# Stepwise mutation of a minibinder against a Campylobacter metallo-beta-lactamase family protein

Target, a Campylobacter metallo-beta-lactamase family protein (possibly one domain of it): MQIISRAFGIYGTNCYVVVLSDGEIIIDPGDGALEWIERVCKNPLAVFCTHGHFDHVYDCDAIKAKFGVDIYIPKDDAFLCQNDPFGLLQAKFNPDILVSDGEEFDFSGVKFAFCHFPGHTPGCSVITAGDVMFSGDFIFKNSIGRYDFPFSDGKLMRQSLKRAVELKNYKIYPGHGEPTSLDAERNSLIRWAQAI

Starting minibinder, 84 residues: MSIFEILEKASDEELEKLLEEVEEKIKKMSSEEKLKFLRELINYKPSPAVLKYLAGFFGPEPDTEELIKEQRKQFKKILKEENQ

The predicted pose of the binder on its target:
Amino acid sequence: MQIISRAFGIYGTNCYVVVLSDGEIIIDPGDGALEWIERVCKNPLAVFCTHGHFDHVYDCDAIKAKFGVDIYIPKDDAFLCQNDPFGLLQAKFNPDILVSDGEEFDFSGVKFAFCHFPGHTPGCSVITAGDVMFSGDFIFKNSIGRYDFPFSDGKLMRQSLKRAVELKNYKIYPGHGEPTSLDAERNSLIRWAQAI
Amino acid sequence: MSIFEILEKASDEELEKLLEEVEEKIKKMSSEEKLKFLRELINYKPSPAVLKYLAGFFGPEPDTEELIKEQRKQFKKILKEENQ
Repeated sequence: MQIISRAFGIYGTNCYVVVLSDGEIIIDPGDGALEWIERVCKNPLAVFCTHGHFDHVYDCDAIKAKFGVDIYIPKDDAFLCQNDPFGLLQAKFNPDILVSDGEEFDFSGVKFAFCHFPGHTPGCSVITAGDVMFSGDFIFKNSIGRYDFPFSDGKLMRQSLKRAVELKNYKIYPGHGEPTSLDAERNSLIRWAQAI
Repeated sequence: MSIFEILEKASDEELEKLLEEVEEKIKKMSSEEKLKFLRELINYKPSPAVLKYLAGFFGPEPDTEELIKEQRKQFKKILKEENQ
């Protein structure tokens, strides 16, 4: 499984493309991602969103219109696709597959799982495949997603961090910034959970 | 005068105190106040330096003291480059 990425939008949101034998999975396509996706993808299979904030879903509607693929989003964040509290999402849309905690999807023999870690948003999730985690805005290198936006919840974020500390090691591809690993981040996550 | 205009026109002597005041005010904003401020910022369309500095407080990470110091440092750097 090959992973390529490029950052888009005012916050440098990482869009990931997971290259599989039969096509590609697109993760968190930000503002401007469509043009890049057209160049690097041969056969997009699906769009996965870690959460519903505008900068992670910005180009979802355009990608669906271009390629006819389904948009997957954690069910508790589906409302953000029509009700962006920031007022910055220009192309509102309806996601196709509303994903529950722990739900798995098989593409080209690779199992992708959405795991619910609320706090940043109600549906904030990570997406795992083998030993890889697309953490969205839950875990960053030396940081975490903020929890002081509308629909955020600091108590849920603390609980989510405590659960994450107990996970096996993952290579982490975050929504913003550089890759890391869960082993490298465990102490940081403990400190953040105590600070909340 | 709006906070955007104040930051665009601040002297070097005034700048540090103004940045501290701005940062303190943003830190105390409610969730709804933050969104209103961000919408005002986007609609005002200040200079690129001011936009990048202020928009940084509404990025994905918590506004830790370390992050705030880094954003202030980058803003000052950009302002010096623009004045050359």

The site is built mostly from target loops. It includes I10 and Y11, a hydrophobic patch of P85, F86 and L88, and a stretch from F140 to P150 that carries the charged R146 and D148. The target's H176 and the helical W192 complete it. The binder meets this surface with helix 3, helix 4 and the loop that follows.

All structures and outcomes here reflect how a prediction model sees the interface; nothing has been measured in a lab. Each step is compared with the parent sequence, meaning the best design so far.

## Step 1: S31D and K34P

Together, S31D and K34P are predicted to impair binding severely. In the parent's helix 3, S31 hydrogen-bonds to the backbone of target D148 and rests against F149 and P150. Binder K34 forms a salt bridge with D148, although it also lies near the like-charged target R146.

The variant cannot be placed reliably on the target. Plausibly, an aspartate is unwelcome beside D148, while proline removes the salt bridge and distorts the helix.

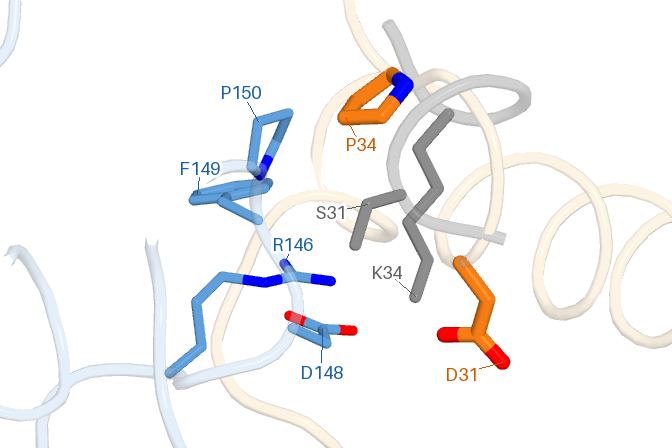
S31D and K34P laid onto the parent's pose near target R146, D148, F149 and P150, with old side chains gray, new ones orange and target residues blue. Each close-up shows one of several predicted models, with close polar atoms joined by dashes; the description keeps to bonds found in a majority of the models.

## Step 2: A55K and P62F

With A55K and P62F, predicted binding is impaired. In helix 4, K55 keeps alanine's backbone hydrogen bond to target Y11 and adds a bond to the backbone of I10. In the binder's loop, P62 lies against target I144, G145, R146 and W192; F62 gives up I144 and G145 for Y147 and D148.

Proline's compact ring may fit better and hold the loop in shape, though neither mutation is tested alone.

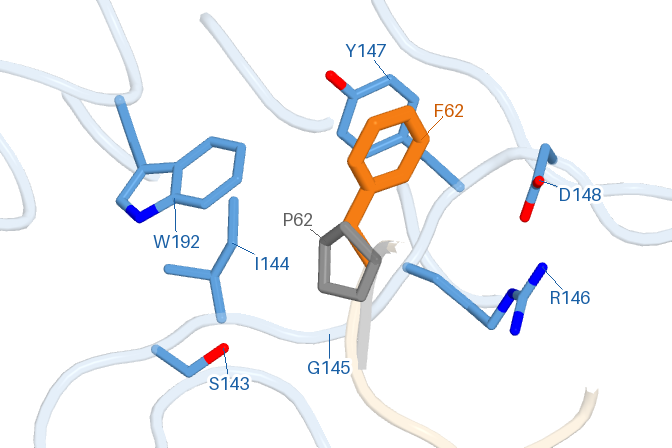
P62F beside target residues S143 to D148 and W192.

## Step 3: L38Q, R39E, F58Y and E61K

A large impairment of binding is predicted for L38Q, R39E, F58Y and E61K, and no dependable pose emerges. In the parent's helix 3, L38 packs against target F86 and R39 hydrogen-bonds to the backbone of P85. F58, in helix 4, only grazes target Y11, R146 and F149. The binder's loop residue E61 lies on target F140 and S143, with hydrogen bonds to S143 and, through its backbone, R146.

Glutamine is a polar partner for an aromatic ring, and glutamate cannot replace arginine as a hydrogen-bond donor. Either could contribute, but the four mutations cannot be separated.

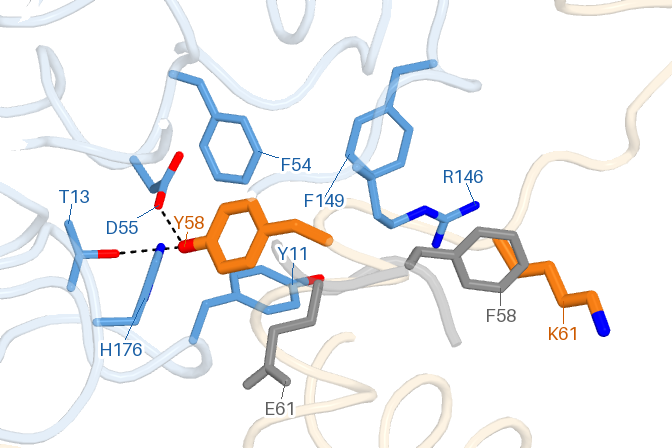
F58Y and E61K with target residues including Y11, R146, F149 and H176.

## Step 4: F58Y and P60Q

F58Y paired with P60Q is predicted to impair binding sharply, again leaving the pose uncertain. The parent's P60 nestles against target F140 and H176 and shares a backbone-to-backbone hydrogen bond with R146. Flexible, polar glutamine may lose both that fit and the loop's stiffness. However, F58Y also appears in step 3, so its added hydroxyl remains a suspect.

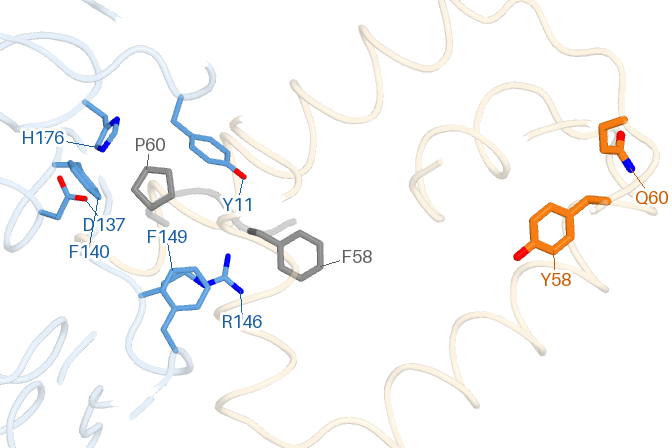
P60Q and F58Y laid onto the parent's pose near target Y11, F140, R146, F149 and H176.

## Step 5: E61F

E61F leaves predicted binding essentially unchanged, so the parent stays. Phenylalanine loses the hydrogen bond to target S143 but keeps the packing on F140 and S143 and the backbone bond to R146. The side-chain bond therefore seems dispensable, at least when an aromatic ring covers the same surface.

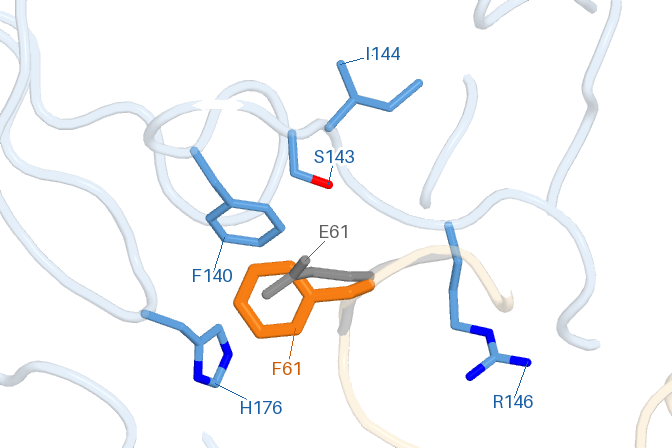
E61F beside target F140, S143, I144, R146 and H176.

## Step 6: K34H and P62T

The combination of K34H and P62T is predicted to impair binding greatly. The shorter, mostly neutral H34 loses the salt bridge to target D148 and only brushes R146. T62 still touches target W192, but trades proline's other packing for hydrogen bonds to the backbone of I144 and G145. Next door, binder E61 loses its bonds to target S143 and R146.

The new hydrogen bonds evidently do not make up for the lost charge pair, the altered loop, or both.

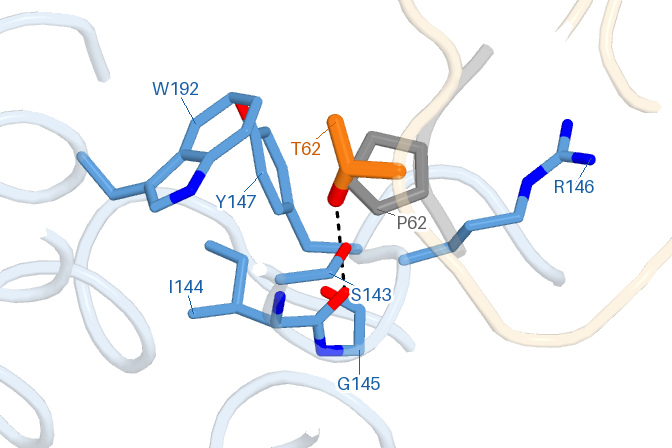
P62T beside target residues S143 to Y147 and W192.

## Step 7: L35I and Q71N

L35I with Q71N is predicted to improve binding, and both enter the parent sequence. In helix 3, L35 contacts target P85, F86 and P150, whereas I35 keeps only F86 and P150. Binder R39 meanwhile gains a hydrogen bond to the backbone of F86. Position 71, in helix 5, has no lasting target contact as either residue.

Isoleucine's different branching may let helix 3 settle better on this hydrophobic patch, although an indirect effect of Q71N cannot be excluded.

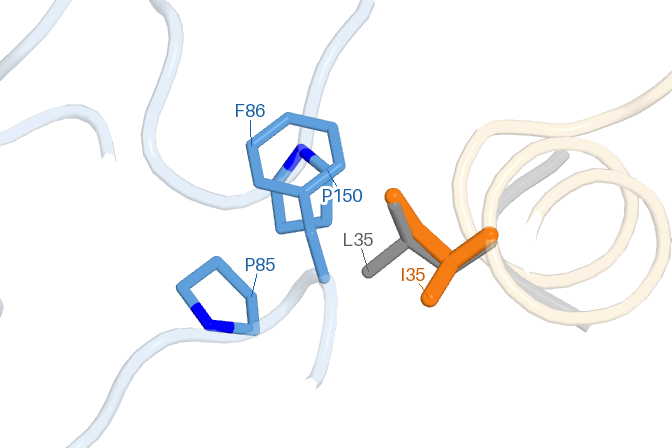
L35I against target P85, F86 and P150.

## Step 8: I42F

Predicted binding improves with I42F, which is carried forward. From helix 3, isoleucine reaches only target L88, while phenylalanine spans L88 and I10. Elsewhere, binder K34 gains packing on target D148, binder L38 loses contact with L88, and binder F58 loses a backbone bond to Y11.

This single mutation can take the credit. The likely reason is that a larger nonpolar ring bridges hydrophobic side chains from separate target loops, shielding them from water.

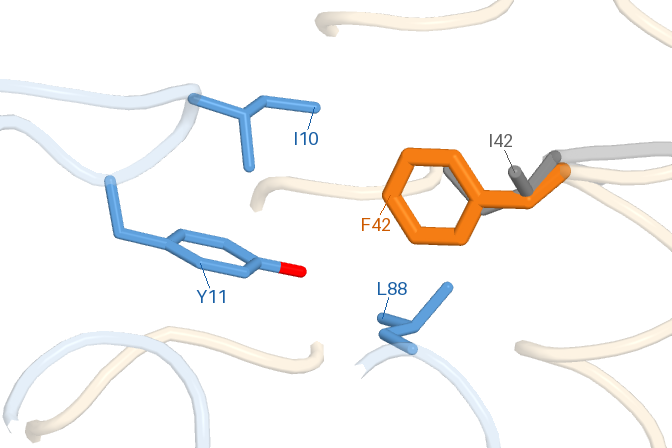
I42F beside target I10, Y11 and L88.

## Step 9: I68L

I68L is predicted to impair binding. Neither side chain at this helix 5 position touches the target consistently. In the binder's loop, P62 gains packing on target G145, and D63 comes close to the like-charged target D148. That repulsion might contribute, but the contacts offer no direct explanation.

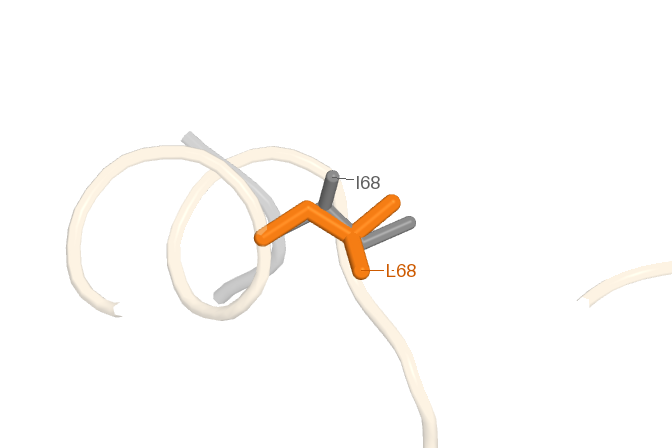
I68L, with no target residue close enough to be drawn.

## Step 10: G59F

On its own, G59F is predicted to impair binding heavily. The new ring in the binder's loop packs against target Y11 and H176, and the backbone hydrogen bond to R146 survives, so the contacts look richer than before.

Glycine, however, fits tight spaces and adopts backbone angles that other residues find costly. A bulky replacement may strain the loop or crowd its approach to the target.

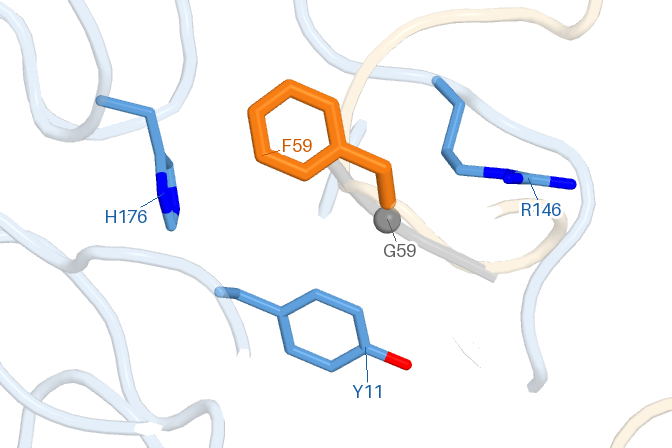
G59F near target Y11, R146 and H176.

## Step 11: R39Q, F42R, A55S and P60K

Predicted binding is badly impaired by R39Q, F42R, A55S and P60K, with no trustworthy pose. These mutations put at risk binder R39's contacts with target P85 and F86, binder F42's bridge between target I10 and L88, and binder P60's seat on target F140 and H176. Serine could in principle keep binder A55's backbone bond to target Y11.

Placing charges against largely nonpolar surfaces at binder positions 42 and 60 is a reasonable, though unisolated, explanation.

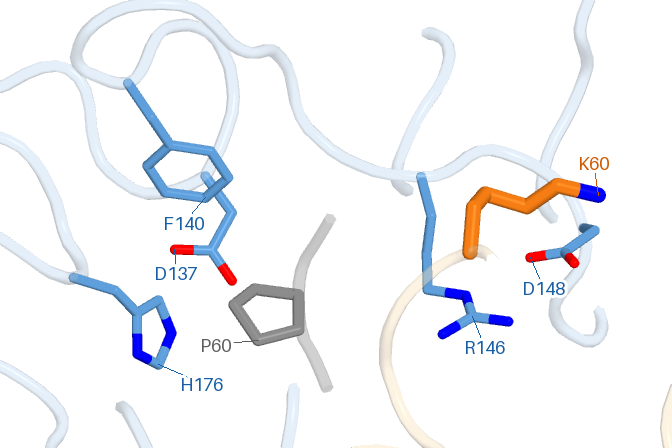
P60K laid onto the parent's pose near target D137, F140, R146, D148 and H176.

## Step 12: S31N, G59Y, P62Q and D63R

S31N, G59Y, P62Q and D63R bring a large predicted impairment of binding. N31 keeps only the contact with target P150. Y59 packs on target Y11 and H176, as F59 does in step 10. Q62 retains proline's packing partners and adds target Y147 and a backbone bond to I144. R63 turns the binder loop's salt bridge with target R146 into a meeting of positive charges, and binder E61 loses its backbone bond to R146.

The result fits the idea that position 59 has little tolerance for bulk, but charge repulsion and the lost proline may matter too.

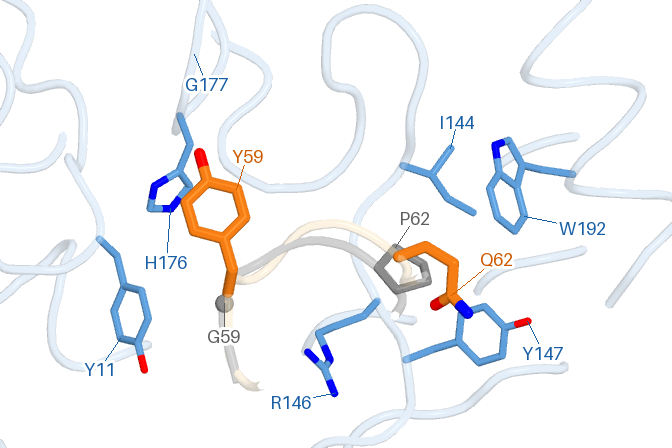
P62Q and G59Y with target residues including Y11, I144, R146, Y147, H176 and W192.

## Step 13: D63I and I68L

D63I with I68L makes little difference to predicted binding, and the parent is retained. I63 gives up the salt bridge and scarcely reaches target R146, while L68 again has no persistent target contact. Binder E61 loses its backbone bond to R146.

Because I68L alone is unfavorable on this same parent, D63I appears to offset it, perhaps by removing the negative charge that approaches target D148 in step 9. The salt bridge seems not to be essential.

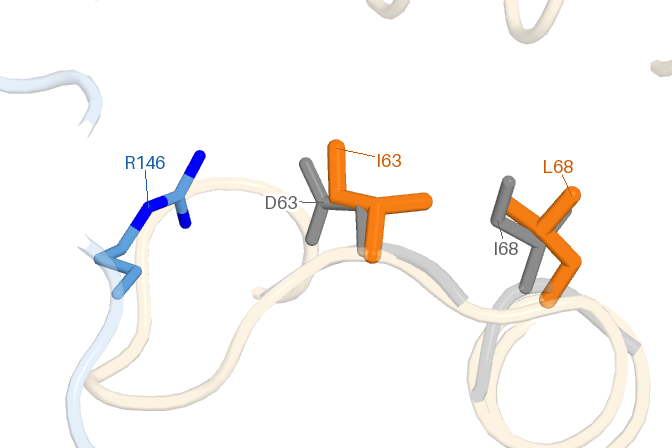
D63I and I68L, with target R146.

## Step 14: L51F, F57L, D63I and I68L

Combining L51F, F57L, D63I and I68L is predicted to improve binding, and all four join the parent sequence. In helix 4, L51 has no stable target contact, whereas F51 packs on target I10. L57 preserves the backbone hydrogen bond to target R146, and I63 and L68 behave as in step 13. Binder P62 gains packing on target G145, while binder S31 and E61 lose their bonds to target D148 and R146, respectively.

Comparison with step 13 points to L51F, F57L or both. Extra nonpolar cover for target I10 is an attractive explanation because it echoes I42F, but F57L could also help.

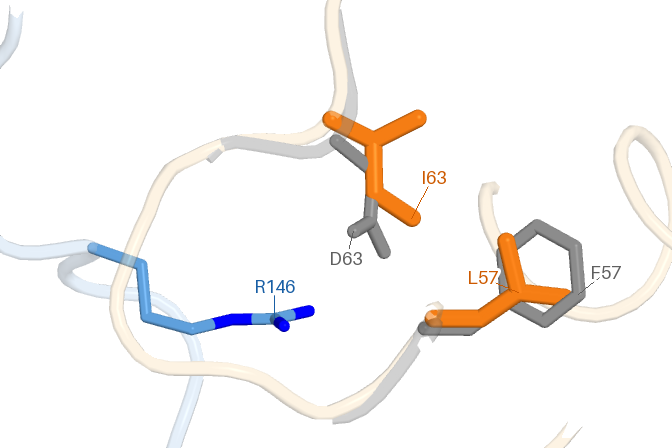
F57L and D63I beside target R146.

## Step 15: F42S and E61D

F42S and E61D are together predicted to impair binding markedly. Small, polar S42 loses target I10 and hardly meets L88. D61 keeps the hydrogen bond to target S143 and the packing on F140, but no longer packs on S143. Binder S31 regains its bond to the backbone of target D148.

Given steps 5 and 8, losing the ring at position 42 is the likelier cause, although the shorter D61 may add to it.

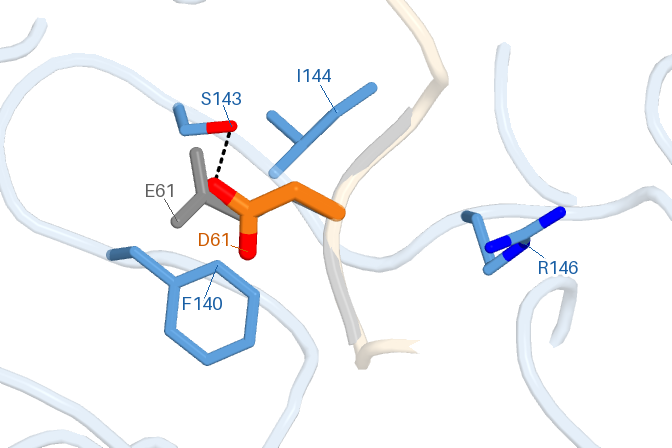
E61D beside target F140, S143, I144 and R146.

## The resulting design

The best design comes from step 14 and carries L35I, I42F, L51F, F57L, D63I, I68L and Q71N. It is predicted to bind far better than the starting minibinder, and its interface is modelled with confidence.

Final sequence: MSIFEILEKASDEELEKLLEEVEEKIKKMSSEEKIKFLRELFNYKPSPAVFKYLAGLFGPEPITEELLKENRKQFKKILKEENQ

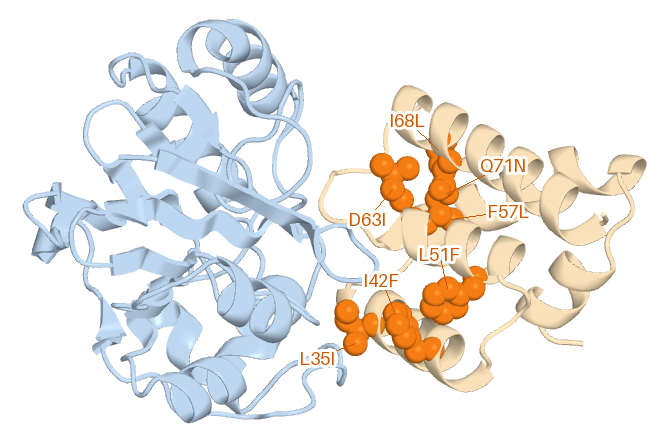
The whole final complex, with the target pale blue, the binder pale orange and side chains that differ from the start as orange spheres.

## What this target wants from a binder

The predictions favor nonpolar side chains over the target's hydrophobic loops. Binder I35 and L38 cover target F86, with I35 also reaching F149 and P150. Binder F42 bridges target I10 and L88, F51 adds to the cover of I10, and F58 rests on target F149. The evidence is clearest for a large aromatic at position 42.

They also favor keeping G59, P60 and P62 in the binder's loop. Binder residues 57, 59 and 60 hold target R146 through backbone hydrogen bonds, while the prolines pack on target F140, H176, I144 and W192. Position 61 accepts glutamate or phenylalanine, and position 63 can do without its negative charge.

On helix 3, the favored design retains a small S31 against target F149 and P150, a positive K34 opposite target D148, and R39 donating hydrogen bonds to the backbone of target P85 and F86.

The predictions argue most directly against a bulky ring at binder position 59. With less certainty, since these mutations come in groups, they disfavor replacing the loop prolines or K34, using tyrosine at 58, putting polar residues at 38 or 42, and placing like charges beside target R146 or D148.